# Fitting a minibinder to pyridoxamine 5'-phosphate oxidase

A site that mixes greasy side chains with charges and exposed backbone poses a chemical problem: a binder must cover the nonpolar surface without leaving polar groups buried and unpaired. Here an 85-residue helical minibinder meets such a site on an alphaproteobacterial pyridoxamine 5'-phosphate oxidase. All structures and binding outcomes below come from computation, not experiment.

Target sequence: MEKSEHASLNRQRDRLLAQKTILISARGSSDQPEMGVTPFIRNNDGLFIYPSRLSAHVRAVLARGEGQFLLIEDEQTAQNIWARVRLKFDADITEIDRGDASFGPLCDEFATAHGPTMGLIRDFTDFHMLRLRPRHGVLVTGFARAYRVEGADFTITEHLKNS

Starting binder: GLRRISELSDADLRRLARRYVRLHRDVADGSEIFESIFVNRVDPESIQEIAAALLDEGLSDDERVEAIVRALRRSRRIARRRLRQ

Predicted starting complex, target first:
């Protein structure tokens, strides 16, 4: 892969990771998939979400310790609705305990990124601070433009030829 | 419209409690419940009791409604006491 193409792919991936919310999917207790949306942040330590167990998709991802996640560009900015730029990945989930030294700083980052409601919900025990640990994923940037990504930095490793 | 918890009747509180149980059961997404709680200015401790009641798998829906009504009544009493000061 040429350096200029790699740089372009990294910019498209990073644009997705700069969004505010992420889609979550996990198997529920009845083996039905549960899906939802939640705010997230990204920093040097990884990806984090702070969702409530009042949502079925949150209960599912907590029960499984893993899920699939999707970041996708807005419909209005898409060049072709059939080929929206998107990043799908699987990840393990690790909970950051409220007593952990990183909990408070993460709450501050959530407040900076998503506003002052975080100051209220940071004390709500039905909310859980979760680190996502990405394993494998796919970045799609157009027709015939699908790329394997690996690990927490979403390193682009391979152009997937499917035609 | 926007209504403070201090202004709600017992019938209003029961209506809210039934709505929260229905939303939890049928929508299974907490955002609408939290929006209503914030609009009605429910105190943080009562919010947590409402969440706990909804999440308690040992309760029937009727038991959840009654637990939530108790939490909302306490929140209303707190709000009314603060208005007298």
């Amino acid at each position: 892969m040429e350096k200029s193409e790699h740089a372009s792919l990294n910019r498209q991936r990073d644009r997705l990771l700069a969004q505010k919310t992420i889609l979550i999917s996990a198997r529920g207790s009845s083996d039905q998939p549960e899906m939802g949306v939640t705010p997230f942040i990204r920093n040097n330590d990884g990806l984090f979400i702070y969702p409530s167990r009042l949502s079925a998709h949150v209960r599912a991802v907590l029960a499984r310790g893993e899920g699939q996640f999707l970041l996708i560009e807005d419909e209005q900015t898409a060049q072709n609705i059939w080929a929206r730029v998107r990043l799908k990945f699987d990840a393990d989930i690790t909970e950051i305990d409220r007593g952990d030294a990183s909990f408070g700083p993460l709450c501050d980052e959530f407040a900076t990124a998503h506003g002052p409601t975080m100051g209220l919900i940071r004390d709500f025990t039905d909310f859980h601070m979760l680190r996502l640990r990405p394993r494998h994923g796919v970045l799609v940037t157009g027709f015939a433009r699908a790329y394997r990504v690996e690990g927490a930095d979403f390193t682009i490793t391979e152009h997937l030829k499917n035609s | 419209g926007l209504r403070r918890i201090s202004e709600l009747s017992d019938a209003d509180l029961r209506r809210l409690a039934r709505r929260y149980v229905r939303l939890h059961r049928d929508v299974a997404d907490g955002s609408e419940i939290f929006e209503s709680i914030f609009v009605n200015r429910v105190d943080p401790e009562s919010i947590q009791e409402i969440a706990a009641a909804l999440l308690d798998e040992g309760l029937s829906d009727d038991e959840r409604v009654e637990a939530i009504v108790r939490a909302l009544r306490r929140s209303r009493r707190i709000a009314r006491r603060r208005l007298r000061q």

Two stretches of the target, Ser52 to Arg59 and Thr117 to Phe127, form the site. Binder His24, Phe34, Ala51, Leu54 and Leu55 surround the target's own Leu54, while binder Phe34, Ile47 and Gln48 meet target Phe124. Each mutant is made from and compared with the working design, the best so far.

## H24Y/L55F

Changing His24 in helix 1 to tyrosine and Leu55 in helix 3 to phenylalanine makes predicted affinity far lower. Both originally lie against target Leu54, and Leu55 also touches target Arg53. The mutant has no reliable pose. Larger rings may crowd this area, but either change could be responsible.

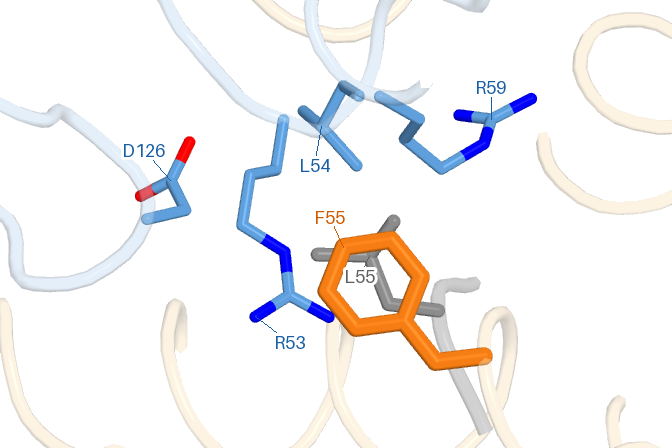
L55F beside target Arg53, Leu54, Arg59 and Asp126, with the old side chain gray, the new one orange and target residues blue. These views use one predicted model apiece and draw its polar contacts as dashes; the description keeps to bonds found in a majority of the models.

## D29R/L55Q

With D29R and L55Q, the binder is predicted to bind far worse, and its placement becomes uncertain. Loop residue Asp29 only grazes target Leu54, Ser55 and His57, whereas binder Leu55 supplies nonpolar packing. Making that leucine polar is a plausible cost, though the charge reversal may also matter.

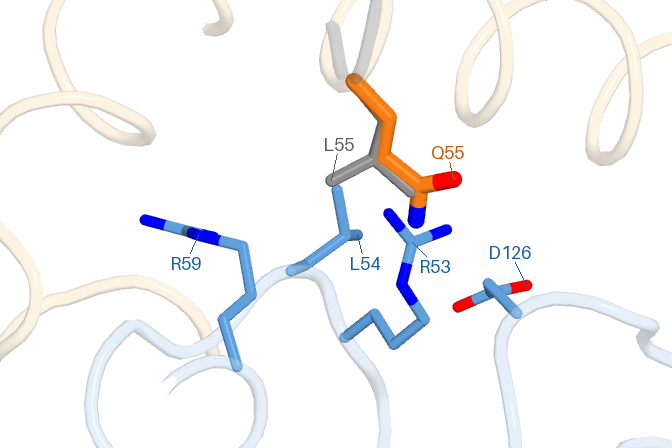
L55Q, laid onto the earlier design's pose, near target Arg53, Leu54, Arg59 and Asp126.

## A28F/P44Y

The A28F/P44Y mutant is far inferior by the score. Ala28, in a loop, makes a backbone hydrogen bond with target Ala56, and Pro44 in helix 3 brushes target Leu120 and Phe124. No dependable pose emerges, perhaps because one or both rings lack room.

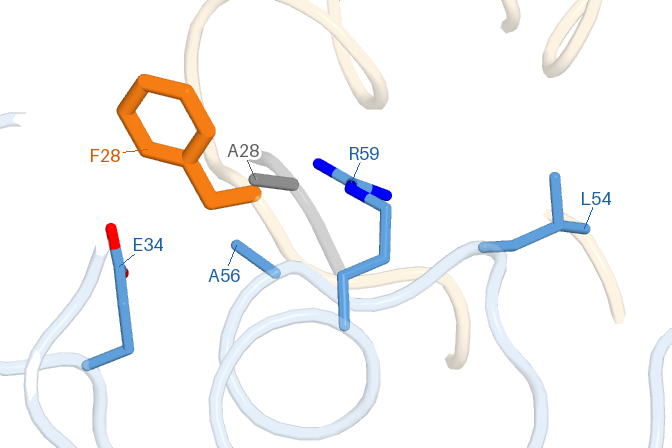
A28F with target Glu34, Leu54, Ala56 and Arg59.

## F34N

Asparagine in place of Phe34, in helix 2, lowers predicted affinity greatly. The phenyl ring bridges target Leu54, Phe124 and Phe127. A short polar amide probably cannot fill that hydrophobic space, and the binder no longer docks convincingly.

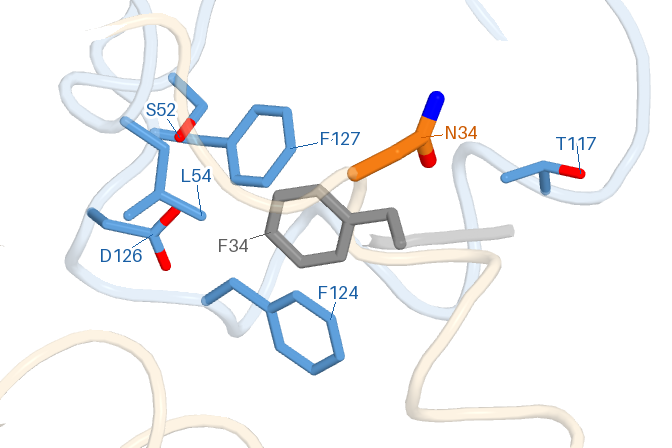
F34N, laid onto the earlier design's pose, among target Leu54, Phe124, Asp126 and Phe127.

## F34L/L54Q

Combining F34L with L54Q in helix 3 also gives far lower predicted affinity. Both original residues press on target Leu54, and the mutant yields no trustworthy pose. Leucine is greasy but smaller than phenylalanine, while glutamine adds polarity, so either could weaken the packing.

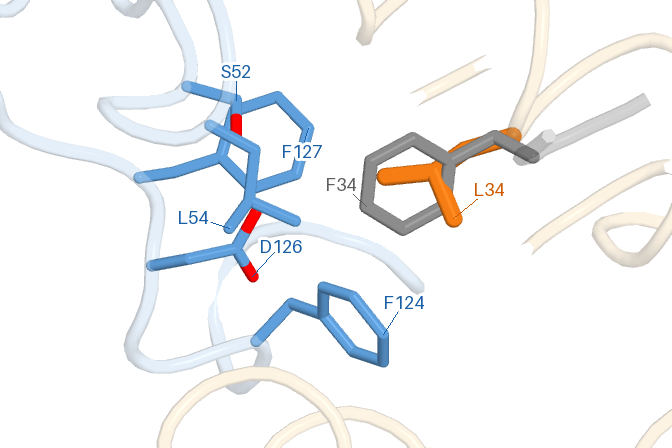
F34L among target Ser52, Leu54, Phe124, Asp126 and Phe127.

## F34Y

Tyrosine at position 34 is predicted to bind far better. It preserves the ring's contacts with target Leu54, Phe124 and Phe127, and now also touches and hydrogen-bonds to target Asp126. Binder Ile33 comes against target Leu54, while binder Gln48 gives up its bond to Asp126. The likely advantage is a hydroxyl that reaches a carboxylate at no cost in aromatic packing. F34Y enters the working design.

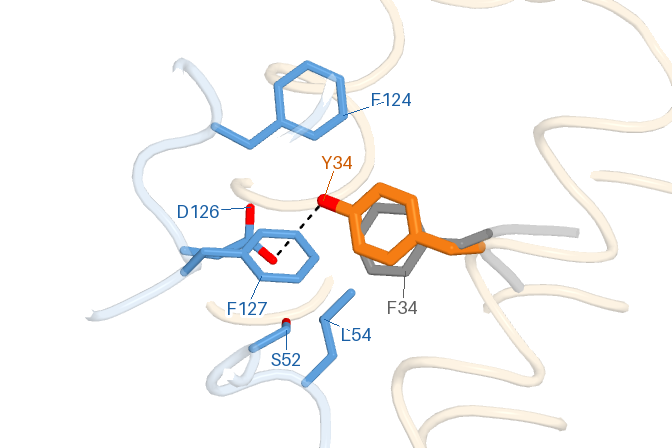
F34Y among target Ser52, Leu54, Phe124, Asp126 and Phe127.

## A28H

Histidine at loop position 28 is inferior by the score. Like alanine, it touches target Ala56 and keeps the backbone hydrogen bond, so the larger side chain adds no partner. Binder Ile33 slips off target Leu54, but the contacts offer no firm explanation.

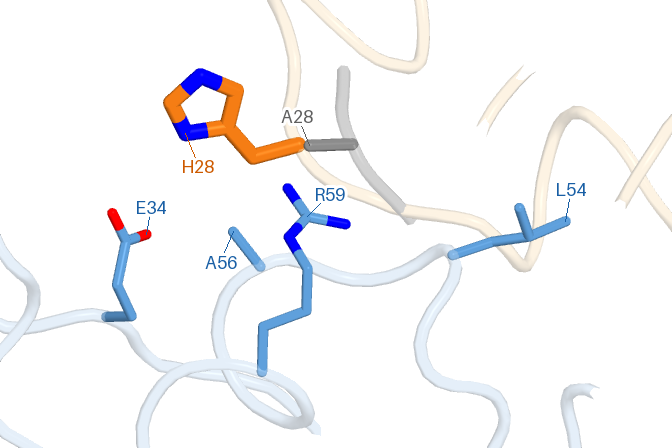
A28H with target Glu34, Leu54, Ala56 and Arg59.

## L54A

Trimming binder Leu54 to alanine makes predicted affinity much lower. The methyl group scarcely reaches target Leu54, and the interface shifts. Binder Tyr34, Phe38 and Ile47 lose packing against target Asp126, Leu120 and Phe124, respectively. New contacts, from binder His24 to the target Leu54 backbone and binder Ile37 to target Leu120, evidently do not compensate. This leucine seems to help seat the whole binder.

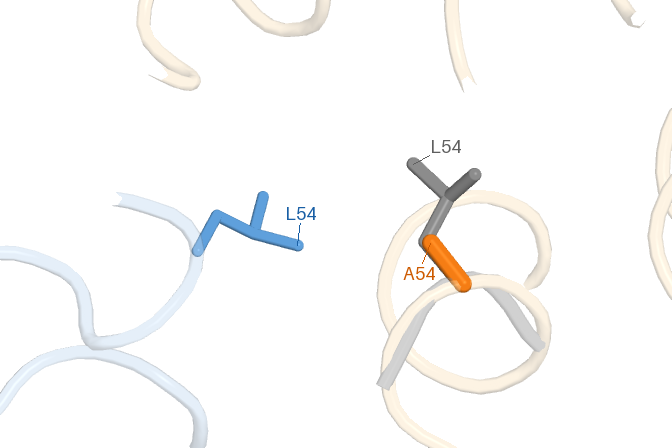
Binder L54A opposite target Leu54.

## E49L

Swapping Glu49 for leucine leaves predicted affinity about the same. Neither side chain at this helix 3 position keeps contact with the target, so the added hydrophobic surface has no partner there. Glu49 stays.

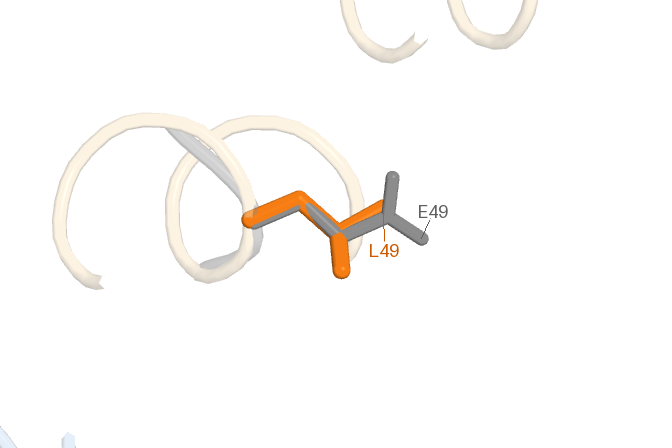
E49L, with no target residue close enough to draw.

## Q48Y/L55F

Together, Q48Y and L55F in helix 3 are predicted to bind far worse. Gln48 normally rests on target Phe124 and hydrogen-bonds to the target Thr125 backbone, a geometry tyrosine is unlikely to copy. As with the earlier L55F mutant, the pose is unreliable, which casts suspicion on Phe55 without isolating it.

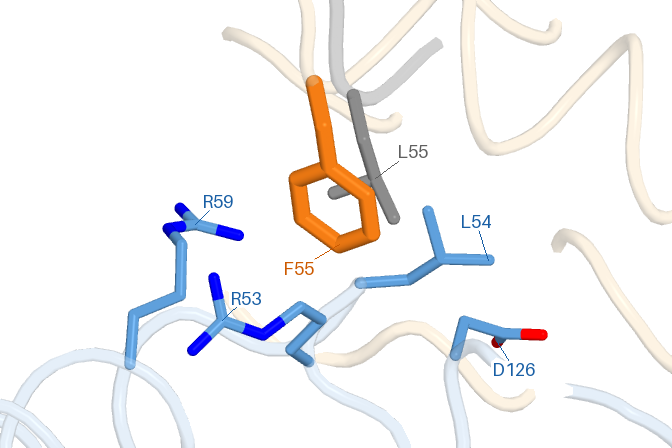
L55F near target Arg53, Leu54, Arg59 and Asp126.

## Q48L/L55Q

Q48L/L55Q proves far inferior by the score. Leu48 still covers target Phe124, but its side chain cannot bond to the target Thr125 backbone. Gln55 keeps leucine's contacts and adds a hydrogen bond to target Arg53, while binder Ile33 leaves target Leu54. An exposed hydrogen bond competes with water, so it may poorly repay what is lost.

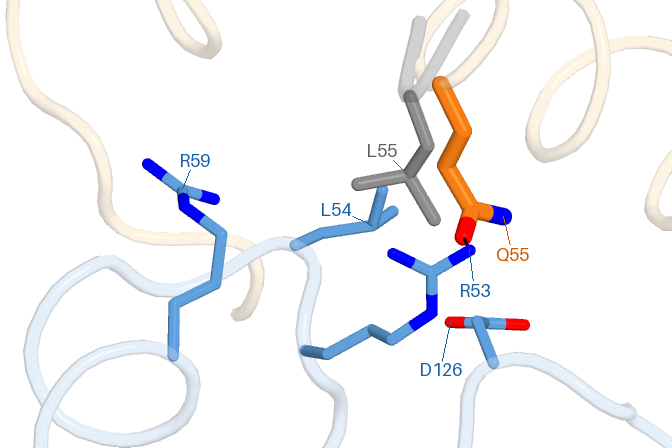
L55Q near target Arg53, Leu54, Arg59 and Asp126.

## R4P/H24F

Predicted affinity is higher with R4P and H24F. Position 4, in the N-terminal loop, has no lasting target contact as either residue. Phe24 retains histidine's packing on target Leu54 and also reaches target Arg59, and binder Gln48 regains its bond to target Asp126. A phenyl ring suits both leucine and the flank of arginine, making H24F the likelier contributor, though it is not tested alone. Both changes carry forward.

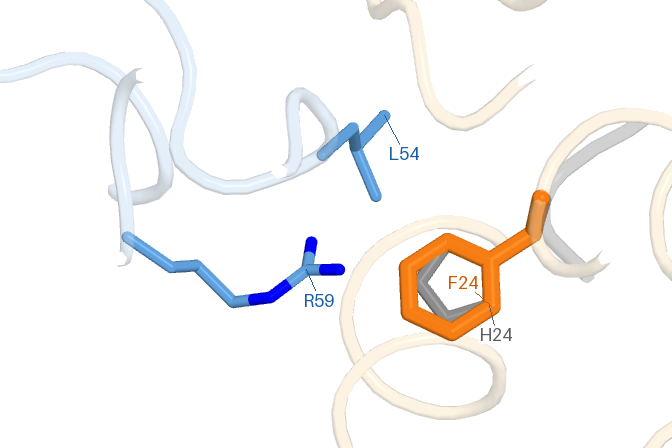
H24F with target Leu54 and Arg59.

## L2P/A28G

The loop changes L2P and A28G leave the binder level with the working design by the score. Position 2 makes no steady contact before or after. Gly28 preserves the hydrogen bond to target Ala56, since a backbone bond needs no side chain. This pair is not kept.

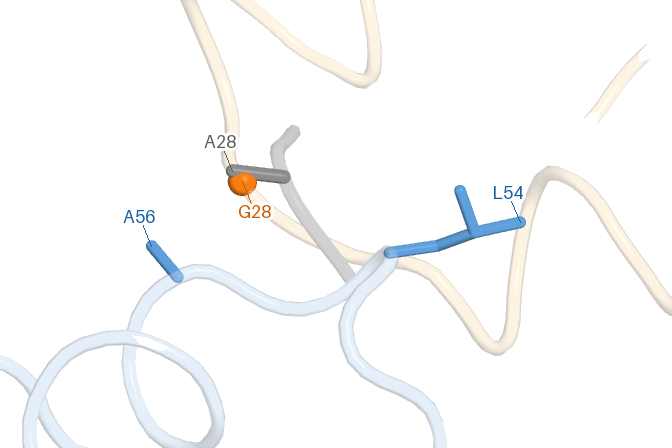
A28G with target Leu54 and Ala56.

## E49L

In the updated working design, E49L is again predicted to bind about equally well. Both glutamate and leucine remain clear of the target, and Glu49 is retained.

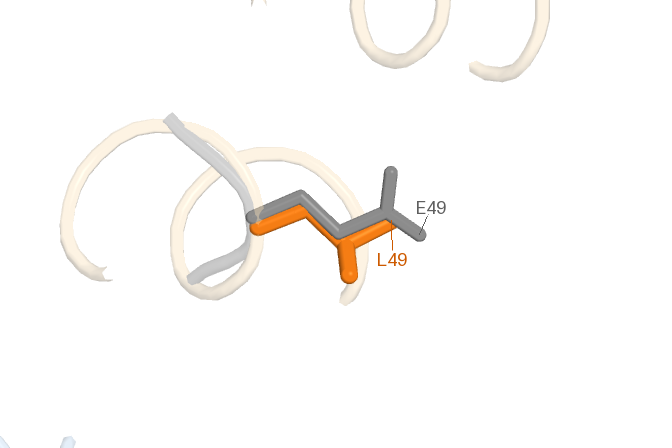
E49L, with no target residue near enough to show.

## Q48K/A51R

Placing lysine at 48 and arginine at 51, both in helix 3, sends predicted affinity far lower. Ala51 sits against target Leu54 and Asp126. Arg51 keeps those contacts, reaches target Phe124, hydrogen-bonds to Thr125 and forms a salt bridge with Asp126. Yet Lys48 loses glutamine's packing and its bonds to Thr125 and Asp126. Binder Pro44 leaves target Leu120 and Phe124, although binder Phe38 gains Phe124. The salt bridge apparently cannot pay for the disrupted fit.

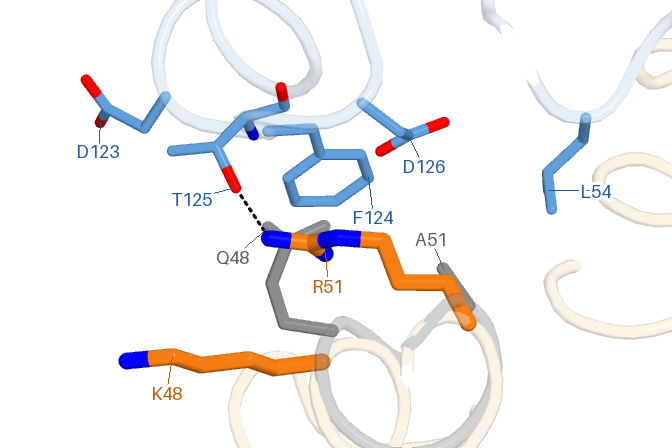
A51R and Q48K with target Leu54, Asp123, Phe124, Thr125 and Asp126.

## D29T/A51N

A mutant carrying D29T and A51N is predicted to bind much worse. Loop residue Thr29 merely skims target Ser55. Asn51 stays on target Leu54 and trades alanine's packing on target Asp126 for a hydrogen bond. Binder Ile33 and Pro44 lose their packing, suggesting that extra bulk at 51 displaces the binder, though D29T may contribute.

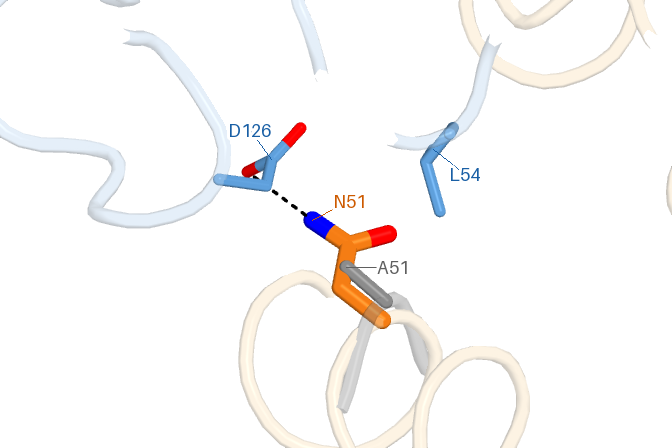
A51N with target Leu54 and Asp126.

## A28G/I37M

A28G with I37M is superior by the score. Gly28 maintains the backbone bond to target Ala56, position 37 in helix 2 has no steady target contact as either residue, and binder Ile33 leaves target Leu54. These contacts do not explain the gain. A28G made no difference alongside L2P, which hints at Met37 or the combination. Both join the working design.

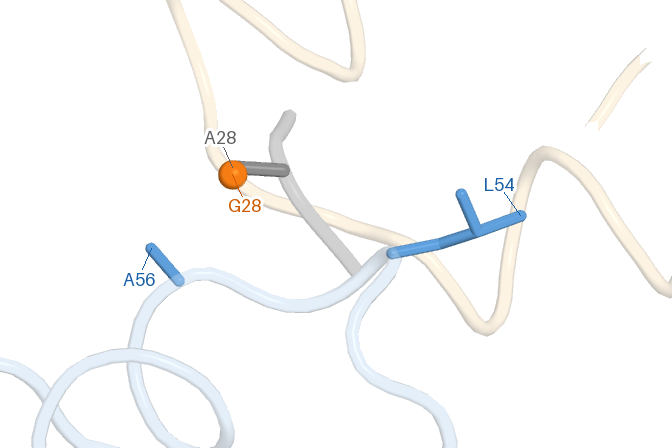
A28G beside target Leu54 and Ala56.

## G30A/F38Y

With G30A and F38Y in helix 2, predicted affinity is lower. Ala30 keeps glycine's backbone bond to target Ser55 and, along with binder Ile33, gains contact with target Leu54. However, Tyr38 loses phenylalanine's packing on target Thr117 and Leu120, and binder Tyr34 stops packing on target Asp126. The new hydroxyl may lack a partner, though the two changes cannot be separated.

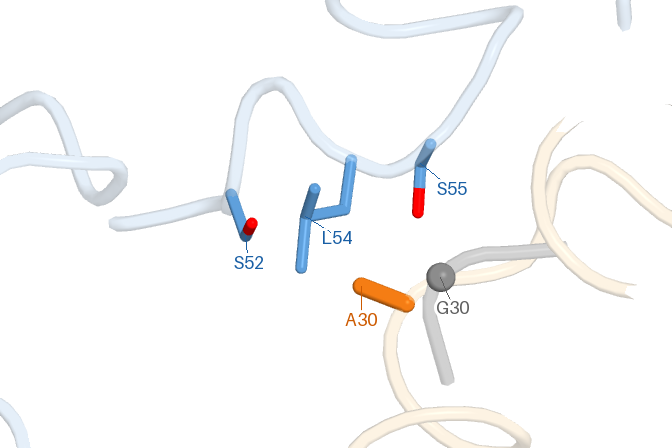
G30A with target Ser52, Leu54 and Ser55.

## The resulting design

The best design overall carries R4P/H24F/A28G/F34Y/I37M. It is predicted to bind far better than the starting binder, with a confidently modelled interface.

Final binder: GLRPISELSDADLRRLARRYVRLFRDVGDGSEIYESMFVNRVDPESIQEIAAALLDEGLSDDERVEAIVRALRRSRRIARRRLRQ

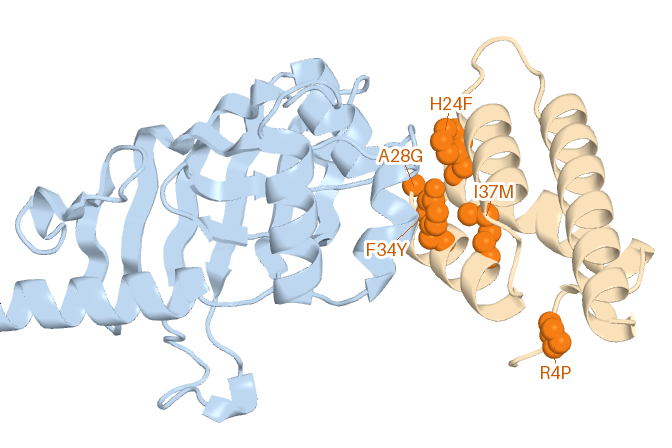
The whole final complex, with the target pale blue, the binder pale orange and side chains that differ from the start as orange spheres.

## What this target wants

The predictions favor a nonpolar collar around target Leu54, formed by binder Phe24, Tyr34, Ala51, Leu54 and Leu55. The clearest preferences are a full-sized hydrophobic side chain at binder position 54 and tyrosine at 34, whose ring meets target Phe124 and Phe127 while its hydroxyl can pair with Asp126.

Alongside, binder Phe38, Pro44 and Ile47 cover the surface formed by target Thr117, Leu120 and Phe124. Binder Gln48 bonds to target Thr125 and Asp126, and binder Gly28 and Gly30 use their backbones to hold target Ala56 and Ser55.

The predictions disfavor asparagine at binder position 34, alanine at 54 and bulky rings at 28. Less certainly, because the changes came in pairs, they argue against enlarging Ala51 or replacing Phe38, Gln48 or Leu55. Mutants that gain a hydrogen bond or salt bridge while giving up established packing fare poorly in these models.